# Side-chain swaps in an antibody Fv against a precorrin-2 dehydrogenase family protein

The target was a precorrin-2 dehydrogenase/sirohydrochlorin ferrochelatase family protein from Thiomicrorhabdus chilensis.

Target (residues unprefixed): MEHLPILVNLKGKHCLVVGGGEEAANKADLLIRAGAILTVIAPHMSEAMRKHLSAGHIVWDIEQFSAEAMSHVPRPCFVVSVAENASINRAVARYCQQHHILVSLLGEREQSNFLFFNED

Starting Fv (heavy chain H:, light chain L:, each numbered sequentially): VH: QVQLQESGGGLVNLGGSMTLSCVASGFTLRNYYMSWVRQTPEKTLELVAAISAVLAKPYYPDTLKGRVTISRDNAKKTLYLQMSSLNFEDTALYYCARDNMEQLTMDYWGQGTTVTVSS VL: DIELTQSPPSLPVSLGDQVSISCRSSQSLLDRDGDINLHWYLQKPGQSPKLVIYKVSDRASGVPDRFSGSGSGTDFTLKISRVAAEDLGLYFCSQRDMYWTTFGSGTKLEIK

Co-folded model of the target and the binder:
Amino acid sequence: MEHLPILVNLKGKHCLVVGGGEEAANKADLLIRAGAILTVIAPHMSEAMRKHLSAGHIVWDIEQFSAEAMSHVPRPCFVVSVAENASINRAVARYCQQHHILVSLLGEREQSNFLFFNED
Amino acid sequence: QVQLQESGGGLVNLGGSMTLSCVASGFTLRNYYMSWVRQTPEKTLELVAAISAVLAKPYYPDTLKGRVTISRDNAKKTLYLQMSSLNFEDTALYYCARDNMEQLTMDYWGQGTTVTVSS
Amino acid sequence: DIELTQSPPSLPVSLGDQVSISCRSSQSLLDRDGDINLHWYLQKPGQSPKLVIYKVSDRASGVPDRFSGSGSGTDFTLKISRVAAEDLGLYFCSQRDMYWTTFGSGTKLEIK
């Protein structure tokens, strides 16, 4: 399997992170540095992610992800899922496939459309 | 600089309908949970409806579900509450409020708009 | 289904008094993240509610240090060490469970 390394400018682009833990915060940091307008969907949030919230870099929806809830959300160009529950990650993957959205699923290399640099 | 201005209250007949509005300024409306909270003549506070941030998911108490609708128009910076099948218990002062997502509090409230249900 | 019971419902005071207001919840308010989302609001006569204390003990911006909050589990207390005229009004505790907010029954702080 081959991957194409690219540099992406996400300034003004909507991105979505599903999950609020430490790994979600690390991915959020990369998206924020690339200029993304970032929404985080999670029922709770780690201290690291709360730093992004306090800095005004993310918008938080206190929810579990569901495809039904996405009907009012501006279409994200990238989605990153780091949910605790594998069924949530599968729901995110299905949603992104159906809407032709590029997705990265932590720990699911085969189902991800993109990976972060140095991610195995 | 955050301001919330409710309007649309007044006298309404039993069984009637009405729509309340809340004009927001000084912040990006879609980034915040927003709520309608009412204060009864007995001064009791109760949640009427809430709407989530980007997902715009509405939440209603079971006792009001089916006869209230919360919505917002981000372009007009306006939050709405539609109420139908009004009864005497709906007589109250209705506030809109903005959540602080870090504290999980309601950090800004409007001045309120009064709804009075009569026969 | 969380209920908040405040006591007393009315608290007559003299300026300079030390007072305590109690809020009891029907169940533990400790959330999954280890936080307790129990808050206190003051509604002065003719005004909308304003936040005084959040998350049990943290003072909101601009709130003087004569206000303090404490408690755990189901029992919570707001203390005012020296009541000033601007402290008079109706006090509510509230709790937040994700998107659900409920309010206590209220305690009116008024001059004897």
């Amino acid at each position: 399997m081959e991957h194409l390394p690219i540099l992406v400018n996400l300034k003004g682009k909507h991105c979505l992170v599903v999950g609020g833990g430490e790994e979600a915060a690390n991915k959020a940091d990369l998206l924020i540095r690339a200029g993304a307008i970032l929404t985080v969907i999670a029922p709770h949030m780690s201290e690291a992610m709360r730093k992004h919230l306090s800095a005004g870099h993310i918008v938080w929806d206190i929810e579990q992800f569901s495809a039904e809830a996405m009907s009012h959300v501006p279409r994200p160009c990238f989605v990153v899922s780091v949910a605790e529950n594998a069924s949530i990650n599968r729901a995110v993957a299905r949603y992104c496939q159906q809407h032709h959205i590029l997705v990265s699923l932590l720990g699911e290399r085969e189902q991800s459309n993109f990976l972060f640099f140095n991610e195995d | 600089q955050v301001q919330l201005q409710e309007s649309g209250g007044g006298l309404v007949n039993l069984g009637g309908s009405m729509t309340l509005s809340c004009v927001a300024s000084g912040f990006t409306l879609r980034n915040y949970y927003m709520s309608w909270v009412r204060q009864t003549p007995e001064k009791t506070l109760e949640l009427v409806a809430a709407i989530s941030a980007v997902l715009a998911k509405p939440y209603y108490p079971d006792t009001l579900k089916g006869r209230v609708t919360i919505s917002r128009d981000n372009a007009k910076k306006t939050l709405y509450l539609q109420m139908s099948s009004l009864n005497f218990e709906d007589t109250a002062l209705y506030y809109c409020a903005r959540d602080n997502m870090e504290q999980l509090t309601m950090d800004y409230w409007g001045q309120g708009t009064t709804v009075t249900v009569s026969s | 289904d969380i209920e908040l019971t405040q006591s007393p419902p009315s608290l007559p005071v003299s300026l300079g008094d030390q007072v305590s207001i109690s809020c009891r919840s029907s169940q533990s308010l400790l959330d999954r993240d280890g936080d307790i989302n129990l808050h206190w609001y003051l509604q002065k006569p003719g005004q909308s509610p304003k936040l005084v204390i959040y998350k049990v003990s943290d003072r909101a911006s601009g709130v003087p240090d004569r206000f303090s909050g404490s408690g755990s589990g189901t029992d919570f207390t707001l203390k005012i060490s020296r009541v000033a005229a601007e402290d008079l009004g109706l006090y509510f505790c509230s709790q937040r469970d994700m998107y659900w907010t409920t309010f206590g029954s209220g305690t009116k702080l008024e001059i004897k």

All structures and effects on binding described here came from a prediction model, and none was measured in a laboratory.

## Heavy-chain loops facing Val59, Ile62 and His72

The first variant put tyrosine in place of H:Met101, a CDR-H3 residue that rested against the target's Ile62. By the model, it was far less likely to bind than the starting design, which remained the baseline. No reliable binding arrangement emerged, so its contacts could not be read. A rigid ring may not fit where flexible methionine did.

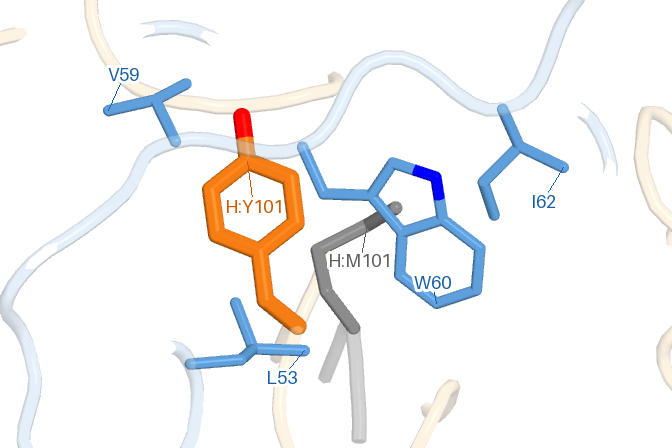
Tyrosine (orange) in place of H:Met101 (gray), with target residues Leu53, Val59, Trp60 and Ile62 in blue. Dashes in these pictures mark polar contacts in a single prediction; the text follows the consensus of the predictions, so the two can differ.

Leucine was tried in place of H:Ala56, which touched His72 from CDR-H2. The modelled likelihood of binding hardly moved, and alanine stayed. Leucine reached only the same histidine, while packing against Asp61 passed from H:Leu55 to H:Val54 and L:Asp33 lost a hydrogen bond to His44. The extra bulk apparently offered no net benefit.

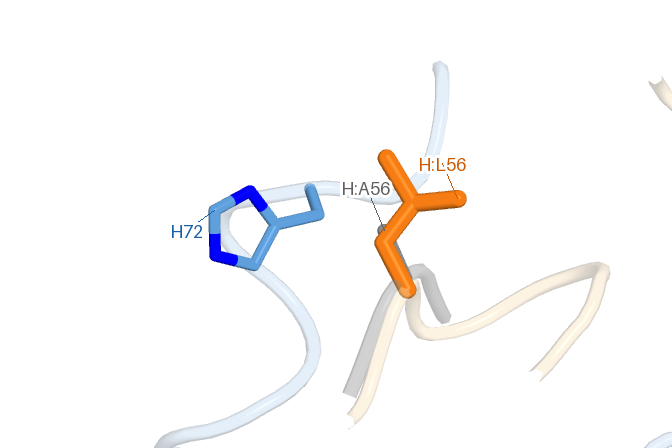
Leucine in place of H:Ala56, beside target His72.

Valine went in place of H:Asn31, a CDR-H1 residue lying against Val59. The model judged this variant much less likely to bind, and it was dropped. Valine still met Val59, so the contacts did not explain the loss, though a β-branched residue might suit the loop's backbone poorly.

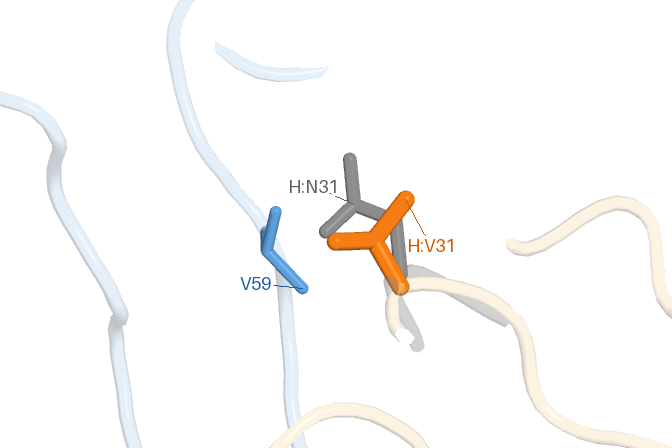
Valine in place of H:Asn31, beside target Val59.

## Glu63 and the His44–Arg50 edge

The next swap was arginine in place of L:Tyr99, which only grazed Glu63 from CDR-L3. This variant was more likely to bind, by the model, and became the baseline. Arginine lay against Ile62 and formed a salt bridge with Glu63, its length and positive charge probably engaging a surface that tyrosine had scarcely used.

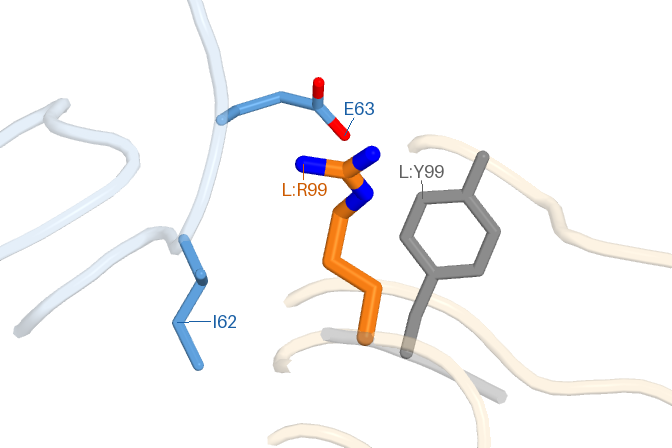
Arginine in place of L:Tyr99, with target Ile62 and Glu63.

Phenylalanine was placed in CDR-L1 in place of L:Asp35, a salt-bridge partner of Arg50. Predicted binding was about as likely as before, and the baseline stood. The ring leaned on Arg50, suggesting that aromatic packing could roughly substitute for the charge pair.

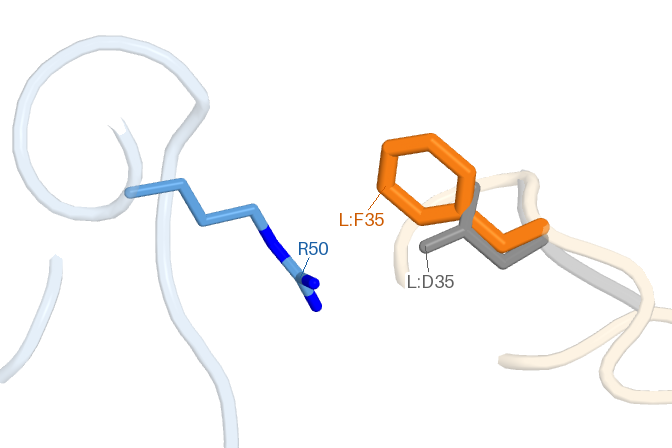
Phenylalanine in place of L:Asp35, beside target Arg50.

Another variant carried aspartate in place of H:Tyr59, which hydrogen-bonded to Glu63. Binding became far less likely in the model, so tyrosine was retained. Aspartate made no lasting contact with the target, and H:Arg30 came away from Pro74. The swap probably cost twice, removing a hydrogen bond and bringing negative charge near an acidic patch.

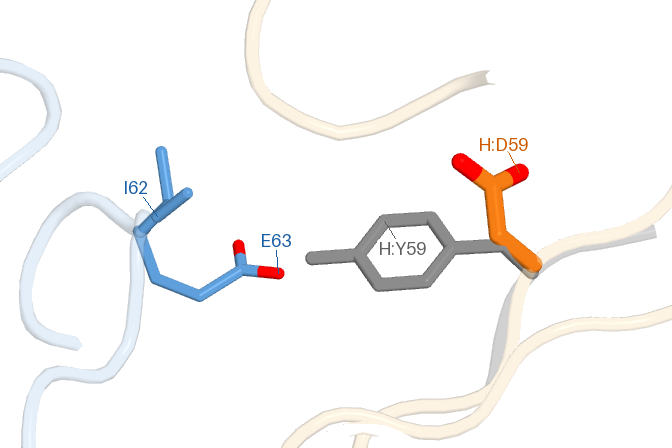
Aspartate in place of H:Tyr59, with target Ile62 and Glu63.

Glycine was tested in place of L:Arg32, which rested on His44. The model found this variant about equally likely to bind, and it was not adopted. Glycine hardly reached His44, but neighbouring L:Asp33 gained a hydrogen bond to the Met45 backbone and packed against Arg50, perhaps compensating.

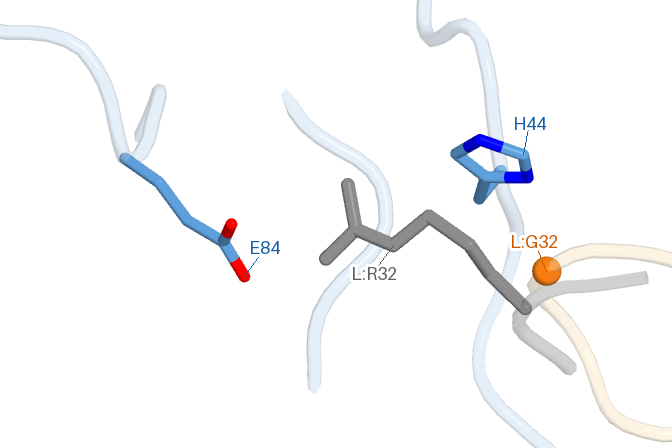
Glycine in place of L:Arg32, with target His44 and Glu84.

Three swaps then came together: tyrosine in place of H:Arg30, leucine in place of L:Arg32 and histidine in place of L:Asp33. H:Arg30 had touched Pro74, both light-chain residues had touched His44, and L:Asp33 had also formed a salt bridge with Arg50. The combination was less likely to bind, by the model, and was set aside. Tyrosine and leucine only brushed Pro74 and His44, respectively, and H:Val54 lost Val59. Histidine packed against His44 and Arg50 and hydrogen-bonded to Arg50 and the Met45 backbone. The weakened contacts may have outweighed these additions, but no single swap could be blamed.

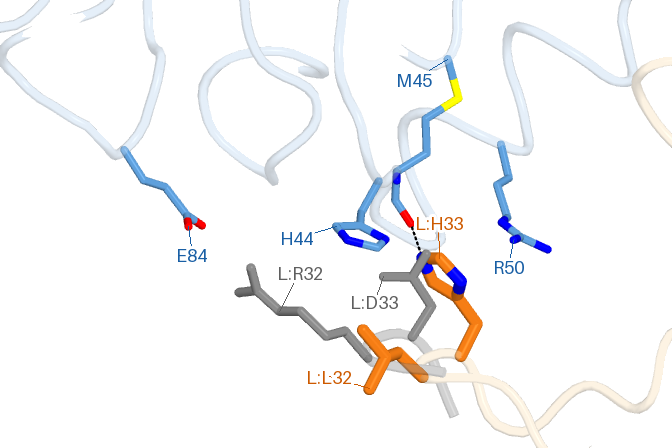
Histidine in place of L:Asp33 and leucine in place of L:Arg32, with target His44, Met45, Arg50 and Glu84.

## The Val59–Ile62 strand and the Arg50–Ser54 helix

Glutamine went in place of H:Val54, which nestled among Thr39, Val59 and Val73 while its backbone hydrogen-bonded to Asp61. The result was far less likely to bind, according to the model, and valine stayed. The antibody shifted on the target, leaving glutamine with only Val59. New contacts formed, including a salt bridge from H:Lys57 to Asp61, but CDR-H1 lost its packing against Pro74 and Val59 and its hydrogen bond to Ile62. A longer, polar side chain probably could not settle into this largely nonpolar patch.

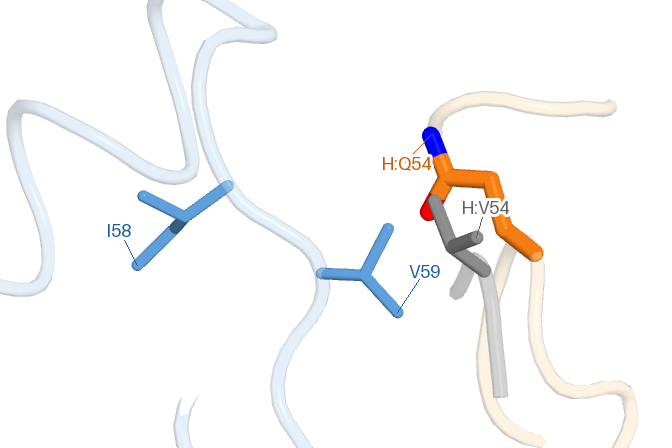
Glutamine in place of H:Val54, with the previous binder superposed on the new pose, near target Ile58 and Val59.

Valine was introduced in place of H:Glu102, which lay against Leu53 and Ser54 and hydrogen-bonded to the serine. The model rated binding more likely, and the swap joined the baseline. Valine touched only Leu53. A compact nonpolar group may have suited that leucine in this background, although the contacts alone did not clearly explain the gain.

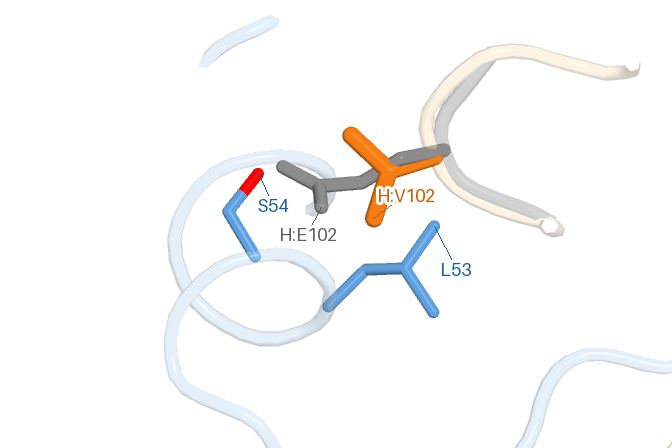
Valine in place of H:Glu102, with target Leu53 and Ser54.

Next came threonine in place of L:Asp35, still paired with Arg50. The predicted chance of binding was essentially unchanged, and aspartate remained. Threonine had no persistent target contact, which suggested that this salt bridge contributed little.

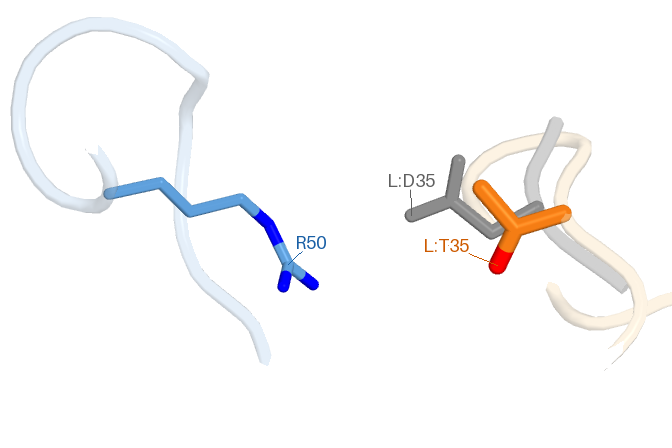
Threonine in place of L:Asp35, near target Arg50.

Tryptophan was put in place of H:Tyr33, which covered Asp61 and Ile62 and hydrogen-bonded to the Ile62 backbone. By the model, this variant was much less likely to bind, and it was discarded. Tryptophan kept the packing but bonded to the Trp60 backbone instead. L:Arg99 traded its packing against Ile62 for a hydrogen bond to that residue's backbone, L:Arg32 gained one to His44, and L:Asp35 lost its salt bridge. The larger ring may have crowded the strand and disturbed its neighbours.

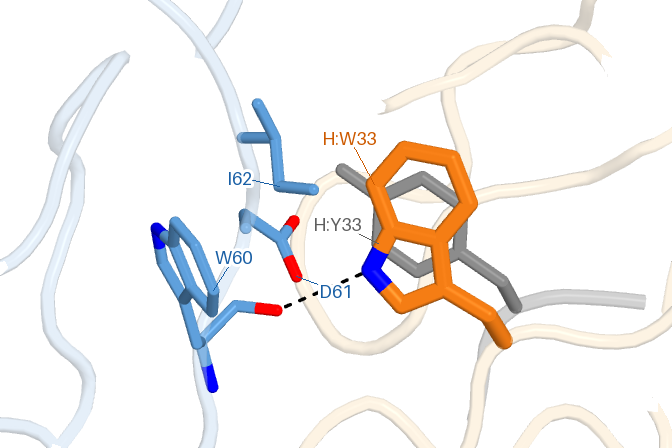
Tryptophan in place of H:Tyr33, with target Trp60, Asp61 and Ile62.

Asparagine was tried in place of L:Asp33, whose contact at this stage was a salt bridge to Arg50. Binding was about as likely as for the baseline, by the model, and the swap was not kept. The neutral amide lay against Arg50 and hydrogen-bonded to the Met45 backbone, apparently an even exchange.

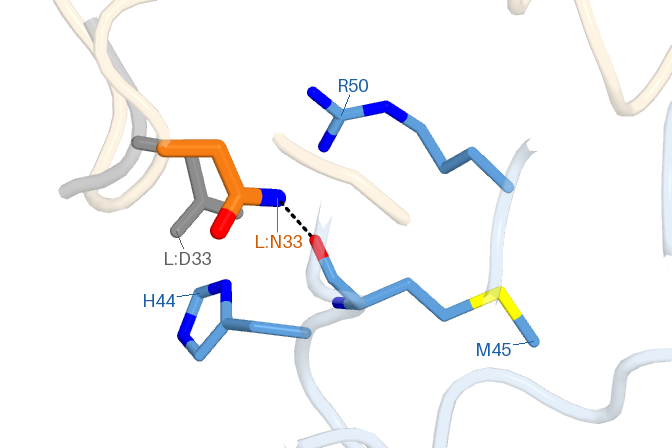
Asparagine in place of L:Asp33, with target His44, Met45 and Arg50.

## Surfaces flanking Ile62

Leucine went in place of H:Lys57, which ran alongside Glu63 and formed a salt bridge with it. The model saw no real difference in the likelihood of binding, so lysine stayed. Leucine touched both Glu63 and Ala69, and the added nonpolar contact plausibly offset the lost charge pair.

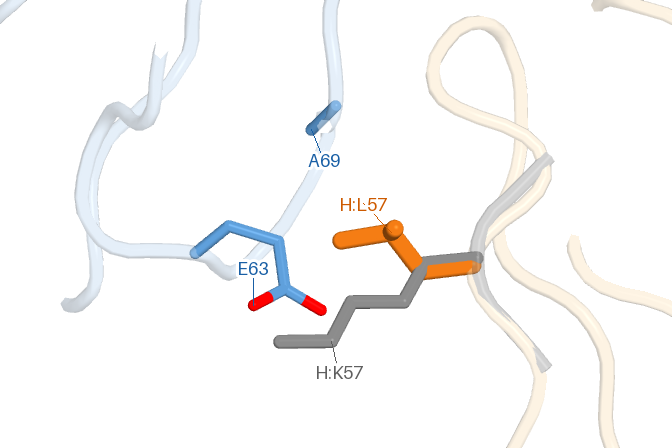
Leucine in place of H:Lys57, with target Glu63 and Ala69.

One variant combined threonine in place of H:Tyr33, tyrosine in place of L:Asp35 and asparagine in place of L:Arg99. In the baseline, H:Tyr33 held Asp61 and Ile62, L:Asp35 paired with Arg50, and L:Arg99 touched Ile62 but no longer bridged to Glu63. This variant was more likely to bind, by the model, and all three swaps entered the baseline.

Threonine scarcely reached Ile62, asparagine hydrogen-bonded to the Ile62 backbone, and the new tyrosine lay against Arg50. H:Ala53, H:Leu55 and H:Lys57 gained packing against Asp61, Met70 and Ala69, respectively, while H:Val54 lost Val59 and L:Met98 lost Trp60. A smaller residue at H:33 may have let CDR-H2 settle closer while the light chain took over the backbone bond, but no swap was tested alone.

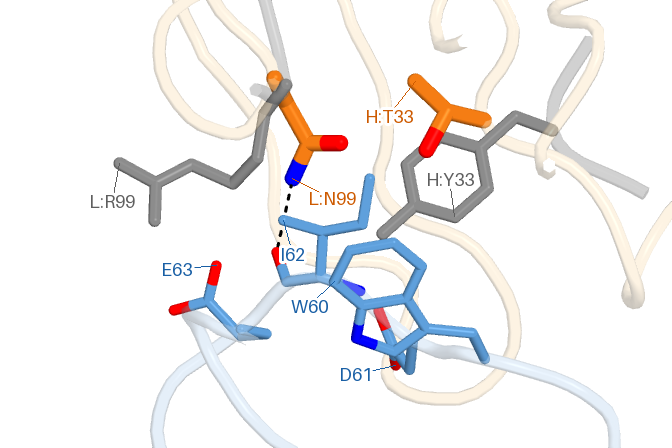
Threonine in place of H:Tyr33 and asparagine in place of L:Arg99, with target Trp60, Asp61, Ile62 and Glu63.

Another combination put arginine in place of H:Ala53, leucine in place of H:Ala56 and isoleucine in place of H:Met101, residues that had touched Asp61, His72 and Ile62, respectively. Predicted binding was far less likely, and the baseline was retained. Arginine kept the main-chain bond to Asp61 and added one to the Trp60 backbone, but lost alanine's packing. Leucine met His72, and isoleucine met Trp60 and Ile62. H:Ser52 switched from Asp61 to Glu63, H:Leu55 ceded its Asp61 packing to H:Val54, and H:Asn31 lost Val59. Since the leucine swap had been neutral earlier, arginine's bulk or isoleucine's branching seemed the likelier cause.

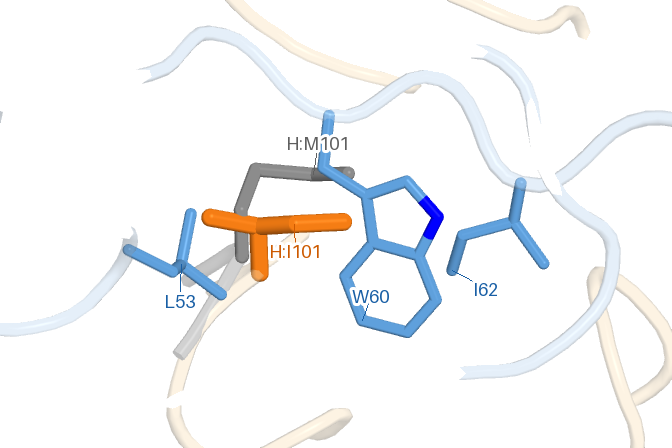
Isoleucine in place of H:Met101, with target Leu53, Trp60 and Ile62.

Glutamate was returned in place of H:Val102, which touched Leu53. By the model, the variant was about as likely to bind as the baseline, and valine was kept. Glutamate lay against Ser54 and hydrogen-bonded to it, and H:Tyr59 gained packing against Glu63. Meanwhile H:Leu104 left Trp60 and L:Arg32 lost a salt bridge to Glu84. Valine's earlier advantage therefore seemed to depend on the surrounding sequence.

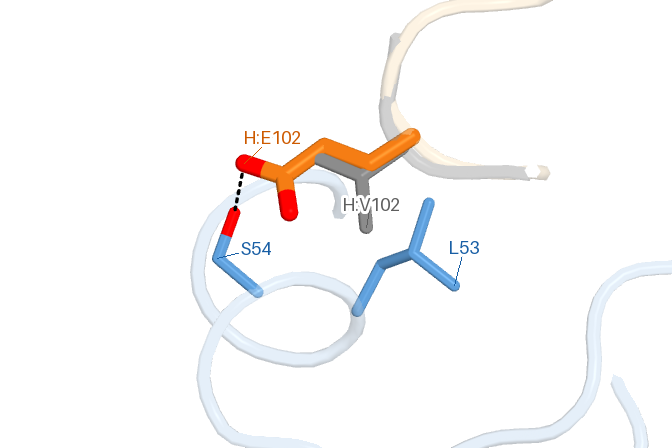
Glutamate in place of H:Val102, with target Leu53 and Ser54.

## The interface as a whole

The best design carried H:Thr33, H:Val102, L:Tyr35 and L:Asn99. By the model, it was far more likely to bind than the starting Fv, and its interface was confidently predicted.

Final Fv: VH: QVQLQESGGGLVNLGGSMTLSCVASGFTLRNYTMSWVRQTPEKTLELVAAISAVLAKPYYPDTLKGRVTISRDNAKKTLYLQMSSLNFEDTALYYCARDNMVQLTMDYWGQGTTVTVSS VL: DIELTQSPPSLPVSLGDQVSISCRSSQSLLDRDGYINLHWYLQKPGQSPKLVIYKVSDRASGVPDRFSGSGSGTDFTLKISRVAAEDLGLYFCSQRDMNWTTFGSGTKLEIK

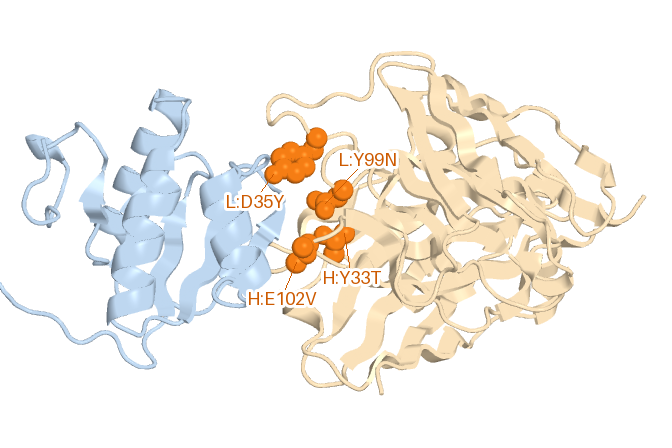
The final complex, with the target pale blue, the binder pale orange and side chains that differ from the start as orange spheres.

The predictions favored a binder centred on Asp61, Ile62 and Glu63. In CDR-H2, H:Ser52 and the backbone of H:Ala53 through H:Leu55 hydrogen-bonded to Asp61. Compact, nonpolar H:Val54 met Thr39 and Val73, H:Leu55 reached Ile41, Ala69 and Met70, and H:Tyr59 bonded to Glu63. Ile62 was best served by flexible H:Met101 and L:Met98 against it and a hydrogen-bonding partner for its backbone, finally L:Asn99 alongside a small residue at H:33.

The model was more permissive toward single swaps at H:56, H:57 and the CDR-L1 positions facing His44 and Arg50, where individual salt bridges were dispensable. Its preference for valine at H:102 depended on context. It disfavored bulkier aromatic side chains at H:33 and H:101, glutamine at H:54, valine at H:31 and an acidic residue at H:59 beside Glu63.